Scientist: The target is a phage terminase small subunit of the P27 family from Latilactobacillus, possibly just one domain of it. The binder is a 71-residue minibinder.

Target sequence: MAGRKPKLTTDKNDRKDQRDRTAELIENQSGFRQLQKSPPKYLEGKAAWMYRTIYSELERSGQLEVIKQLDLNLVSVFCINYELLRTAYDDVRENGQTKMAFKTVVNPVTGDVIAHDFTGFKQNPNVKIIDMATKNIKALSIELGFSPTSRATLMKVIKPDKEGASMEEIAKMFGGKQSEG

Starting binder: MNNEEMEKAIEELKEASDKAKTLEESMKLYSKLTKLVIKFLKEVPQEEIDQDIMEKANGLLFELKKKIFSQ

Co-folded model of the target and the binder:
């Protein structure tokens, strides 16, 4: 039985299912498959969550016409960097931007601990991790071609220097008396 | 750059990762690897990219992430 090619049309007067099928064929015939909706199996936890969030934003903003399955590797690396960022951010939120440093003083004869002398404050190492991951994510965003609005949406929690608001918000969470870095 | 150059670069970063002993060293390698992946995906046509190489790069990224948070 000879197969019948489906009618290719963008005419609004044709049935919707034919228009939808035509749009799908045009995209597939361009040689680029749609980006998968589900996160790849190697993304777990916060990275998988970020993948779903990116997909939703791309869908909302119409960017799924540009970001395709060939971009999956780059999106995945973005999500891995996001997980690093979010983990570091959560630590700073819980433990603050600085830590008290102590020197353990021991009895040189017995080895017994006799004091823990305060020696000052040290920066939470996660503050530097946030800075590094933010830079990586910005570079990845540029290569993925995210719109400025989408970049702002996806990076909202991590841009402390734009108006200083994020770091001020972190300080308020810890009672507002911690030093700012 | 090509698949062979990328694989060699990943192996060099893996060796450096095994020797890294400080948080700062591990962070530097993580950033280098991220930049390397961006360059690789930008310069190599998508149909020519070796997925085994990408699995190695992703694996090293996860290894370095674990190392960063253990230090």
């Amino acid at each position: 039985m000879a197969g019948r090619k489906p009618k290719l049309t963008t005419d609004k007067n044709d049935r919707k299912d034919q228009r939808d099928r035509t749009a799908e064929l045009i995209e597939n015939q361009s040689g680029f498959r749609q980006l998968q909706k589900s996160p790849p199996k190697y993304l777990e936890g916060k990275a998988a969550w970020m993948y779903r969030t990116i997909y939703s934003e791309l869908e909302r903003s119409g960017q799924l016409e540009v970001i395709k399955q060939l971009d999956l590797n780059l999106v995945s690396v973005f999500c891995i960097n996001y997980e690093l960022l979010r983990t570091a951010y959560d630590d700073v939120r819980e433990n603050g931007q600085t830590k008290m440093a102590f020197k353990t003083v021991v009895n040189p004869v017995t080895g017994d601990v006799i004091a823990h002398d305060f020696t000052g404050f040290k920066q939470n190492p996660n503050v530097k991790i946030i800075d590094m991951a933010t830079k990586n994510i910005k570079a990845l965003s540029i290569e993925l071609g995210f719109s400025p609005t989408s970049r702002a949406t996806l990076m909202k929690v991590i841009k402390p220097d734009k108006e200083g608001a994020s770091m001020e918000e972190i300080a308020k969470m810890f009672g507002g008396k911690q030093s700012e870095g | 750059m090509n698949n062979e150059e990328m694989e060699k670069a990943i192996e060099e970063l893996k060796e450096a990762s095994d020797k890294a002993k400080t948080l700062e060293e591990s962070m530097k390698l993580y950033s280098k690897l991220t930049k390397l992946v961006i360059k690789f995906l930008k310069e190599v046509p998508q149909e020519e990219i070796d997925q085994d190489i990408m699995e190695k790069a992703n694996g090293l990224l996860f290894e370095l992430k674990k190392k960063i948070f253990s230090q």

What is the site like?

Colleague: It is mostly helical, spanning target residues Leu70 to Ala88 and Pro125 to Glu143, beside a loop carrying Tyr42. The binder lays its second and third helices across it. All structures and effects here come from computation, not from experiment.

Scientist: Is L41I with L61K expected to increase the binder's affinity?

Colleague: No, a large decrease is expected. Binder Leu41 rests against target Asn73 and Leu74, and binder Leu61 against Val77 and Ile80. The mutant cannot be placed reliably, so its contacts are unknown. Lysine would bring charge to a greasy patch, and isoleucine branches closer to the backbone, but either mutation could be responsible.

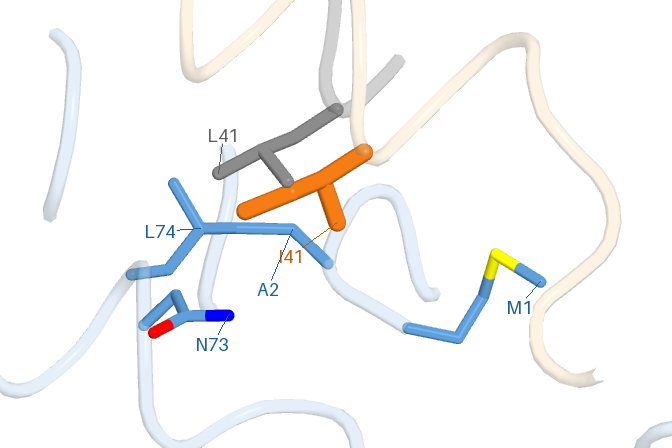
L41I near target Asn73 and Leu74, with the old side chain gray, the new one orange and target residues blue. Only one of the repeated predictions is pictured each time, with dashes for its possible hydrogen bonds; the discussion ignores those that don't recur across predictions.

Scientist: Does M27L with T34W improve complementarity at the interface?

Colleague: No, predicted binding gets much worse. Binder Met27 lies against target Lys128, Ile129 and Met132, while Thr34 meets Asn136. No dependable bound arrangement emerges. Tryptophan may be too bulky for a threonine's space, and leucine may lack methionine's reach, though the pairing leaves that unresolved.

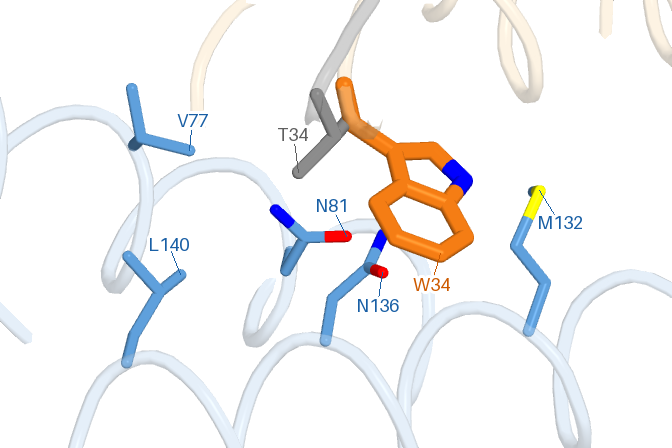
T34W with target Val77, Asn81, Met132, Asn136 and Leu140.

Scientist: Say what L41F with Q51I does to the interaction.

Colleague: It is predicted to loosen it greatly. Binder Leu41 contacts target Asn73 and Leu74, and Gln51 only grazes Asn73. The mutant's placement is uncertain. Both replacements of Leu41 fare badly, suggesting that leucine's shape matters, but each comes with a second mutation.

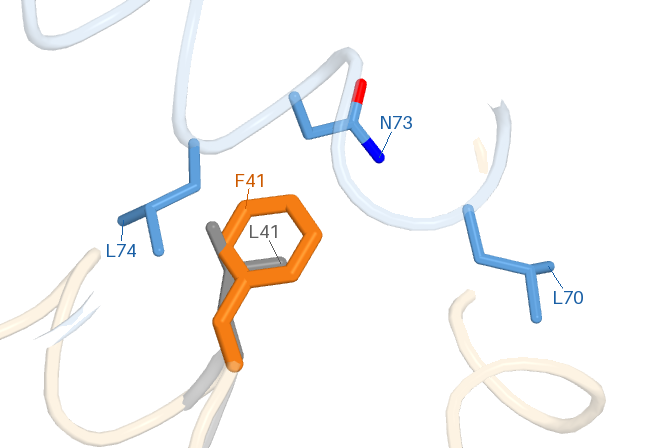
L41F, laid onto the working design's pose, with target Leu70, Asn73 and Leu74.

Scientist: Should K42E raise the affinity?

Colleague: No, a decrease is expected. Binder Lys42 forms a salt bridge with target Glu143. The model cannot settle how the mutant sits, but the likely explanation is that glutamate turns an attraction into a repulsion.

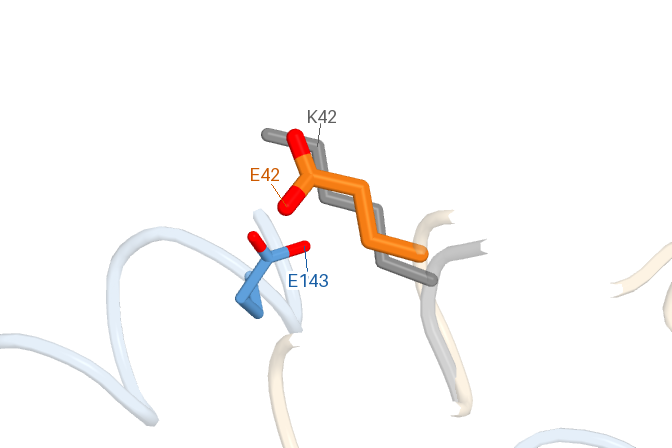
K42E beside target Glu143.

Scientist: Do I49H and F69S together improve the fit?

Colleague: No, modelled binding worsens. Binder Ile49, in a loop, just brushes target Asn73, and histidine makes no consistent contact. Binder Phe69 covers target Leu84, Thr87, Ala88 and Ile129, whereas serine only skims Leu84 and Thr87. Binder Lys65 and Ile68 pick up contacts, apparently too little to compensate. Losing the ring's hydrophobic cover is the likelier cause, though it is not isolated.

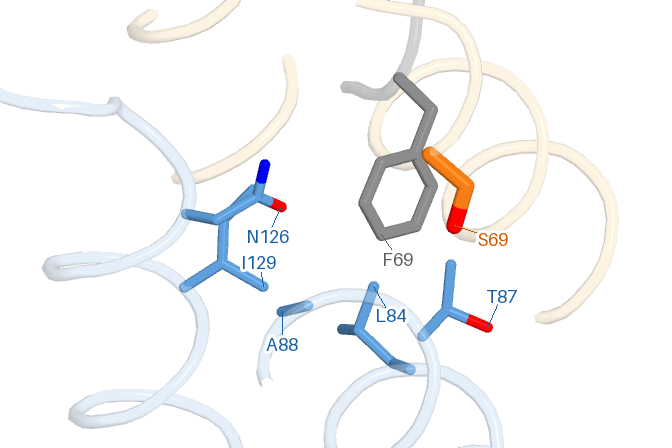
F69S with target Leu84, Thr87, Ala88 and Ile129.

Scientist: What does L23N with I38L do to the interaction?

Colleague: It loosens it in the prediction. Binder Leu23 sits against target Pro125, while the polar asparagine only brushes Pro125 and Ile129. Binder Ile38 touches target Leu140 and Glu143, and leucine keeps only Glu143. Each mutation gives up nonpolar contact, so both may contribute.

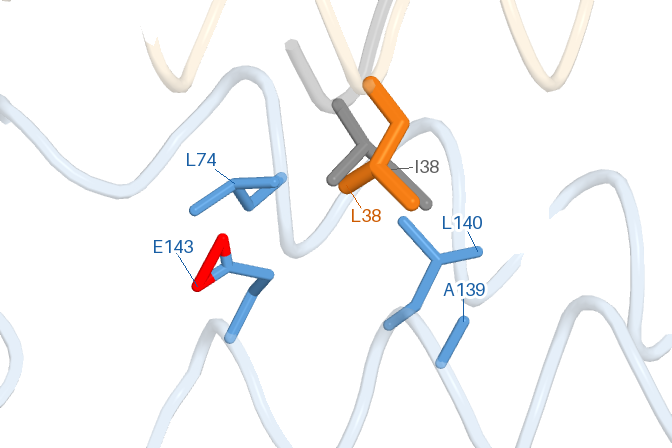
I38L with target Leu74, Ala139, Leu140 and Glu143.

Scientist: Is I68V expected to increase affinity?

Colleague: No, a large decrease is expected. Binder Ile68 leans on target Ile129, and with valine there is no trustworthy model of the complex. Valine is one carbon shorter and may fall short of Ile129, but that contact alone hardly explains so large an effect.

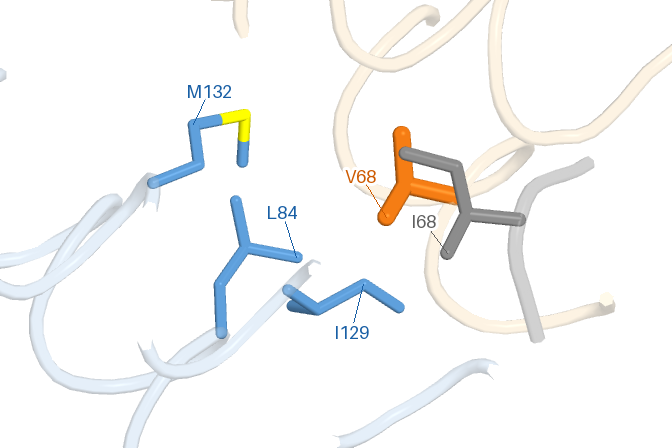
I68V with target Leu84, Ile129 and Met132.

Scientist: Does L23S with M27K improve complementarity?

Colleague: No, computed binding is much worse. Binder Leu23 and Met27 cover the target stretch from Pro125 to Met132, and the mutant has no reliable placement. Serine removes hydrophobic bulk, and lysine would put a positive charge near target Lys128. Either could plausibly do harm.

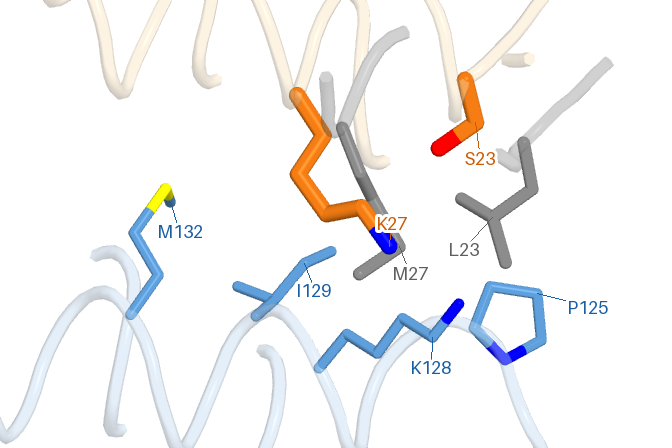
M27K and L23S with target Pro125, Lys128, Ile129 and Met132.

Scientist: Say what V37I with M54A does to the interaction.

Colleague: It is predicted to tighten it greatly, and this mutant becomes the working design. Binder Val37 hardly reaches target Val77, whereas the longer isoleucine settles against it. Ala54 keeps the contact methionine makes with target Asn73. Binder Gln51 now hydrogen-bonds to Asn73, Asn58 bonds to its backbone, and Glu55 meets target Tyr42, although Phe69 loses Ala88 and Ile129. Isoleucine may fill a gap while alanine lets the third helix approach, but neither can be credited alone.

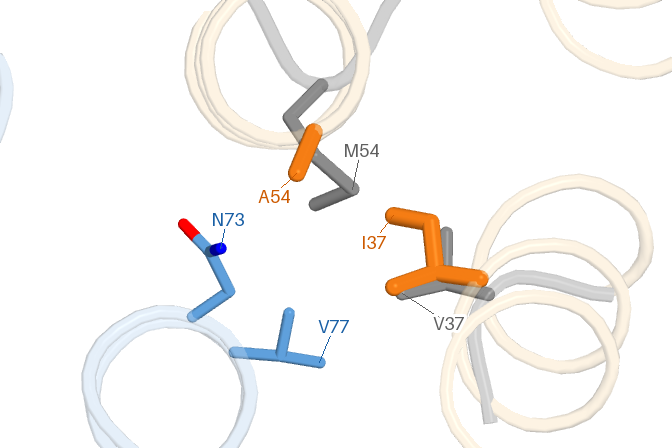
M54A and V37I with target Asn73 and Val77.

Scientist: Would Y30F with K65F increase affinity?

Colleague: No, a decrease is expected. At binder position 30, phenylalanine keeps tyrosine's contacts with target Ile80, Asn81, Leu84 and Met132, but loses its hydrogen bond to Asn81. Phe65 still touches target Glu83 and Leu84, but gives up lysine's salt bridge to Glu83 and its contact with Ile80. Either polar loss could matter.

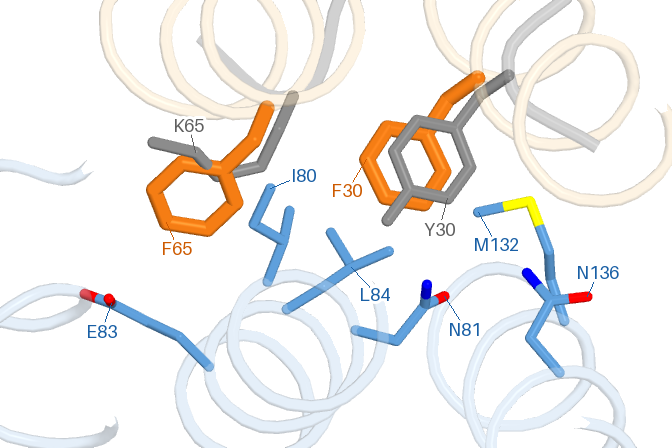
Y30F and K65F with target Ile80, Asn81, Glu83, Leu84 and Met132.

Scientist: Do K42Y and I68N make the surfaces more complementary?

Colleague: No, predicted binding worsens sharply, and the mutant's position is uncertain. Tyrosine cannot reproduce binder Lys42's salt bridge with target Glu143, and asparagine is a polar substitute for Ile68 against target Ile129. Both positions also suffer when mutated singly, so both may contribute here.

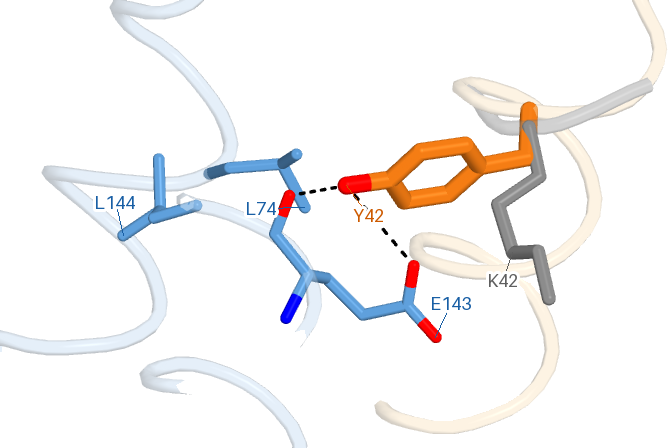
K42Y with target Leu74, Glu143 and Leu144.

Scientist: What does M27F do to the interaction?

Colleague: It loosens it greatly in the model, leaving no convincing bound arrangement. Binder Met27 fits against target Lys128, Ile129 and Met132, where a rigid ring may not be accommodated. Together with the leucine and lysine mutants, this suggests a need for a flexible, unbranched, uncharged side chain.

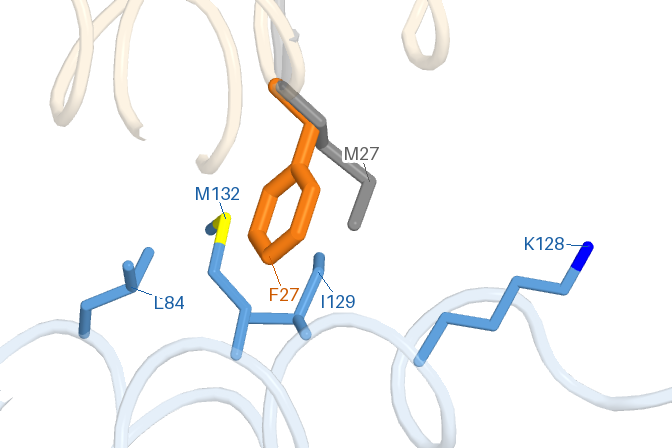
M27F, laid onto the working design's pose, with target Leu84, Lys128, Ile129 and Met132.

Scientist: Is G59M expected to increase affinity?

Colleague: Yes, an increase is expected, and the working design takes on this mutation. Binder Gly59, in the third helix, has no lasting contact with the target. Methionine reaches target Tyr42, although binder Leu61 loses touch with Val77. The gain probably comes from covering the aromatic ring, and methionine also suits a helix better than glycine.

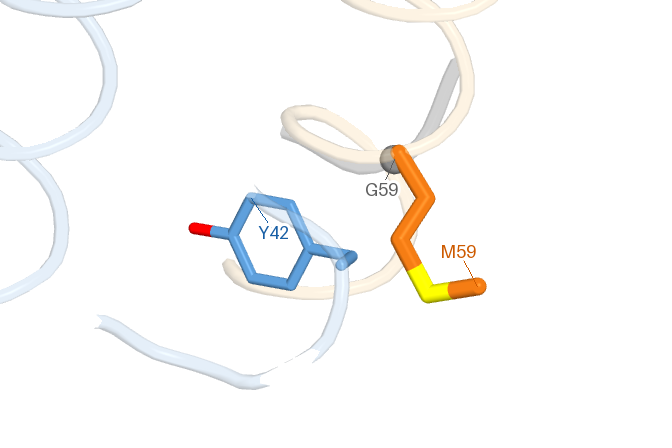
G59M beside target Tyr42.

Scientist: Does Y30F by itself improve complementarity?

Colleague: No, predicted binding is essentially unchanged, and the working design keeps tyrosine. The ring still contacts target Ile80, Asn81, Leu84 and Met132. The hydrogen bond to Asn81 goes, and binder Leu61 regains Val77. The hydroxyl therefore seems dispensable, which points to K65F as the cost in the earlier pair, although that mutant lacks Met59.

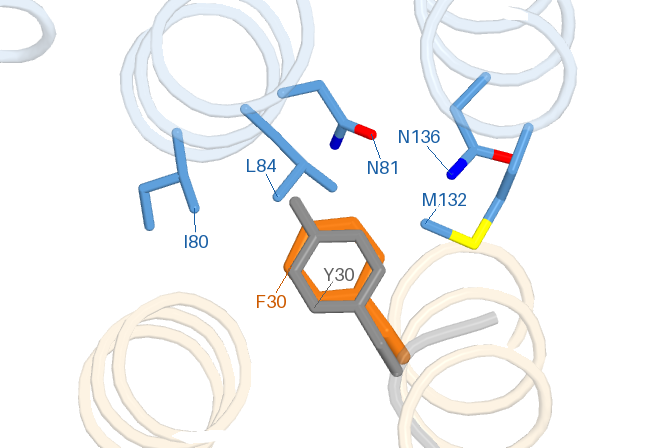
Y30F with target Ile80, Asn81, Leu84 and Met132.

Scientist: Say what N58E with F69Y does to the interaction.

Colleague: It is predicted to loosen it. Binder Asn58 hydrogen-bonds to target Tyr42 and to Asn73, including its backbone. Glutamate keeps the Tyr42 bond and touches Asn73 and Val77, but no longer bonds to Asn73, and binder Ala54 loses that residue too. Tyr69 keeps phenylalanine's contacts with target Leu84 and Thr87, and adds hydrogen bonding to the backbone of Glu83 and Leu84. Since glutamate cannot donate hydrogen bonds as asparagine does, I suspect the losses around Asn73, but the mutations are not separated.

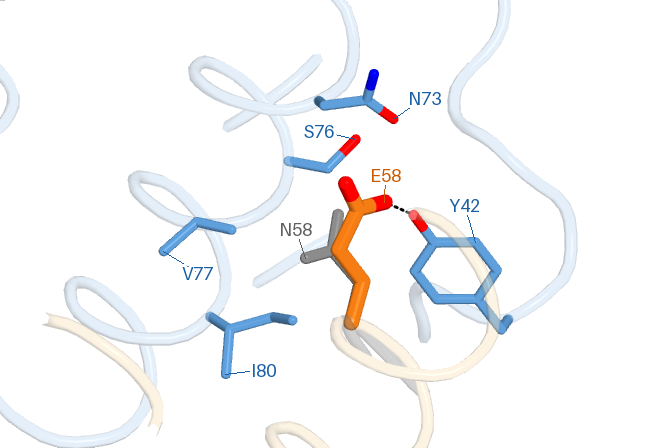
N58E with target Tyr42, Asn73, Ser76, Val77 and Ile80.

Scientist: Which design comes out best overall?

Colleague: The one carrying V37I, M54A and G59M. Its predicted binding is far better than the starting binder's, and its interface is modelled with confidence.

Final binder: MNNEEMEKAIEELKEASDKAKTLEESMKLYSKLTKLIIKFLKEVPQEEIDQDIAEKANMLLFELKKKIFSQ

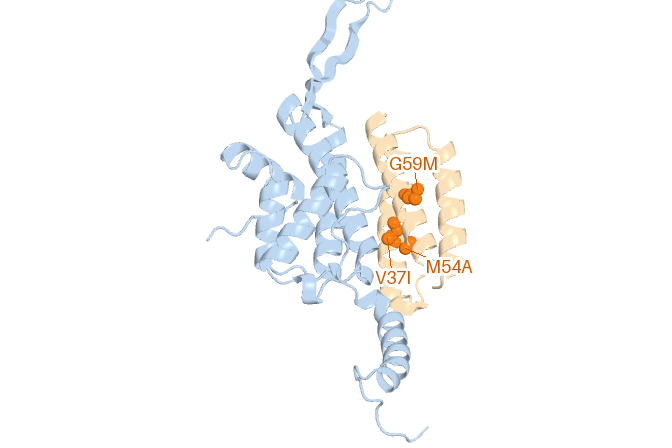
The final complex, with the target pale blue, the binder pale orange and the side chains that differ from the start as orange spheres.

Scientist: So what does this target want from a binder?

Colleague: The predictions favor closely fitted hydrophobic side chains along both helices. That means flexible Met27 and full-length Ile68 against target Ile129, and an aromatic ring at binder position 30, with or without a hydroxyl. They favor Ile37 against target Val77 together with a small Ala54, and Met59 over target Tyr42. Binder Leu23, Thr34, Ile38, Leu41, Leu61 and Phe69 look worth keeping, though that evidence comes only from paired mutations.

Among polar residues, they favor binder Lys42 opposite target Glu143, probably Lys65 opposite Glu83, and probably Gln51 and Asn58 bonding to Asn73. They argue against a negative charge facing Glu143, a ring at binder position 27, and shorter or polar side chains on the hydrophobic patches. Even a mutation as conservative as I68V can carry a large predicted cost.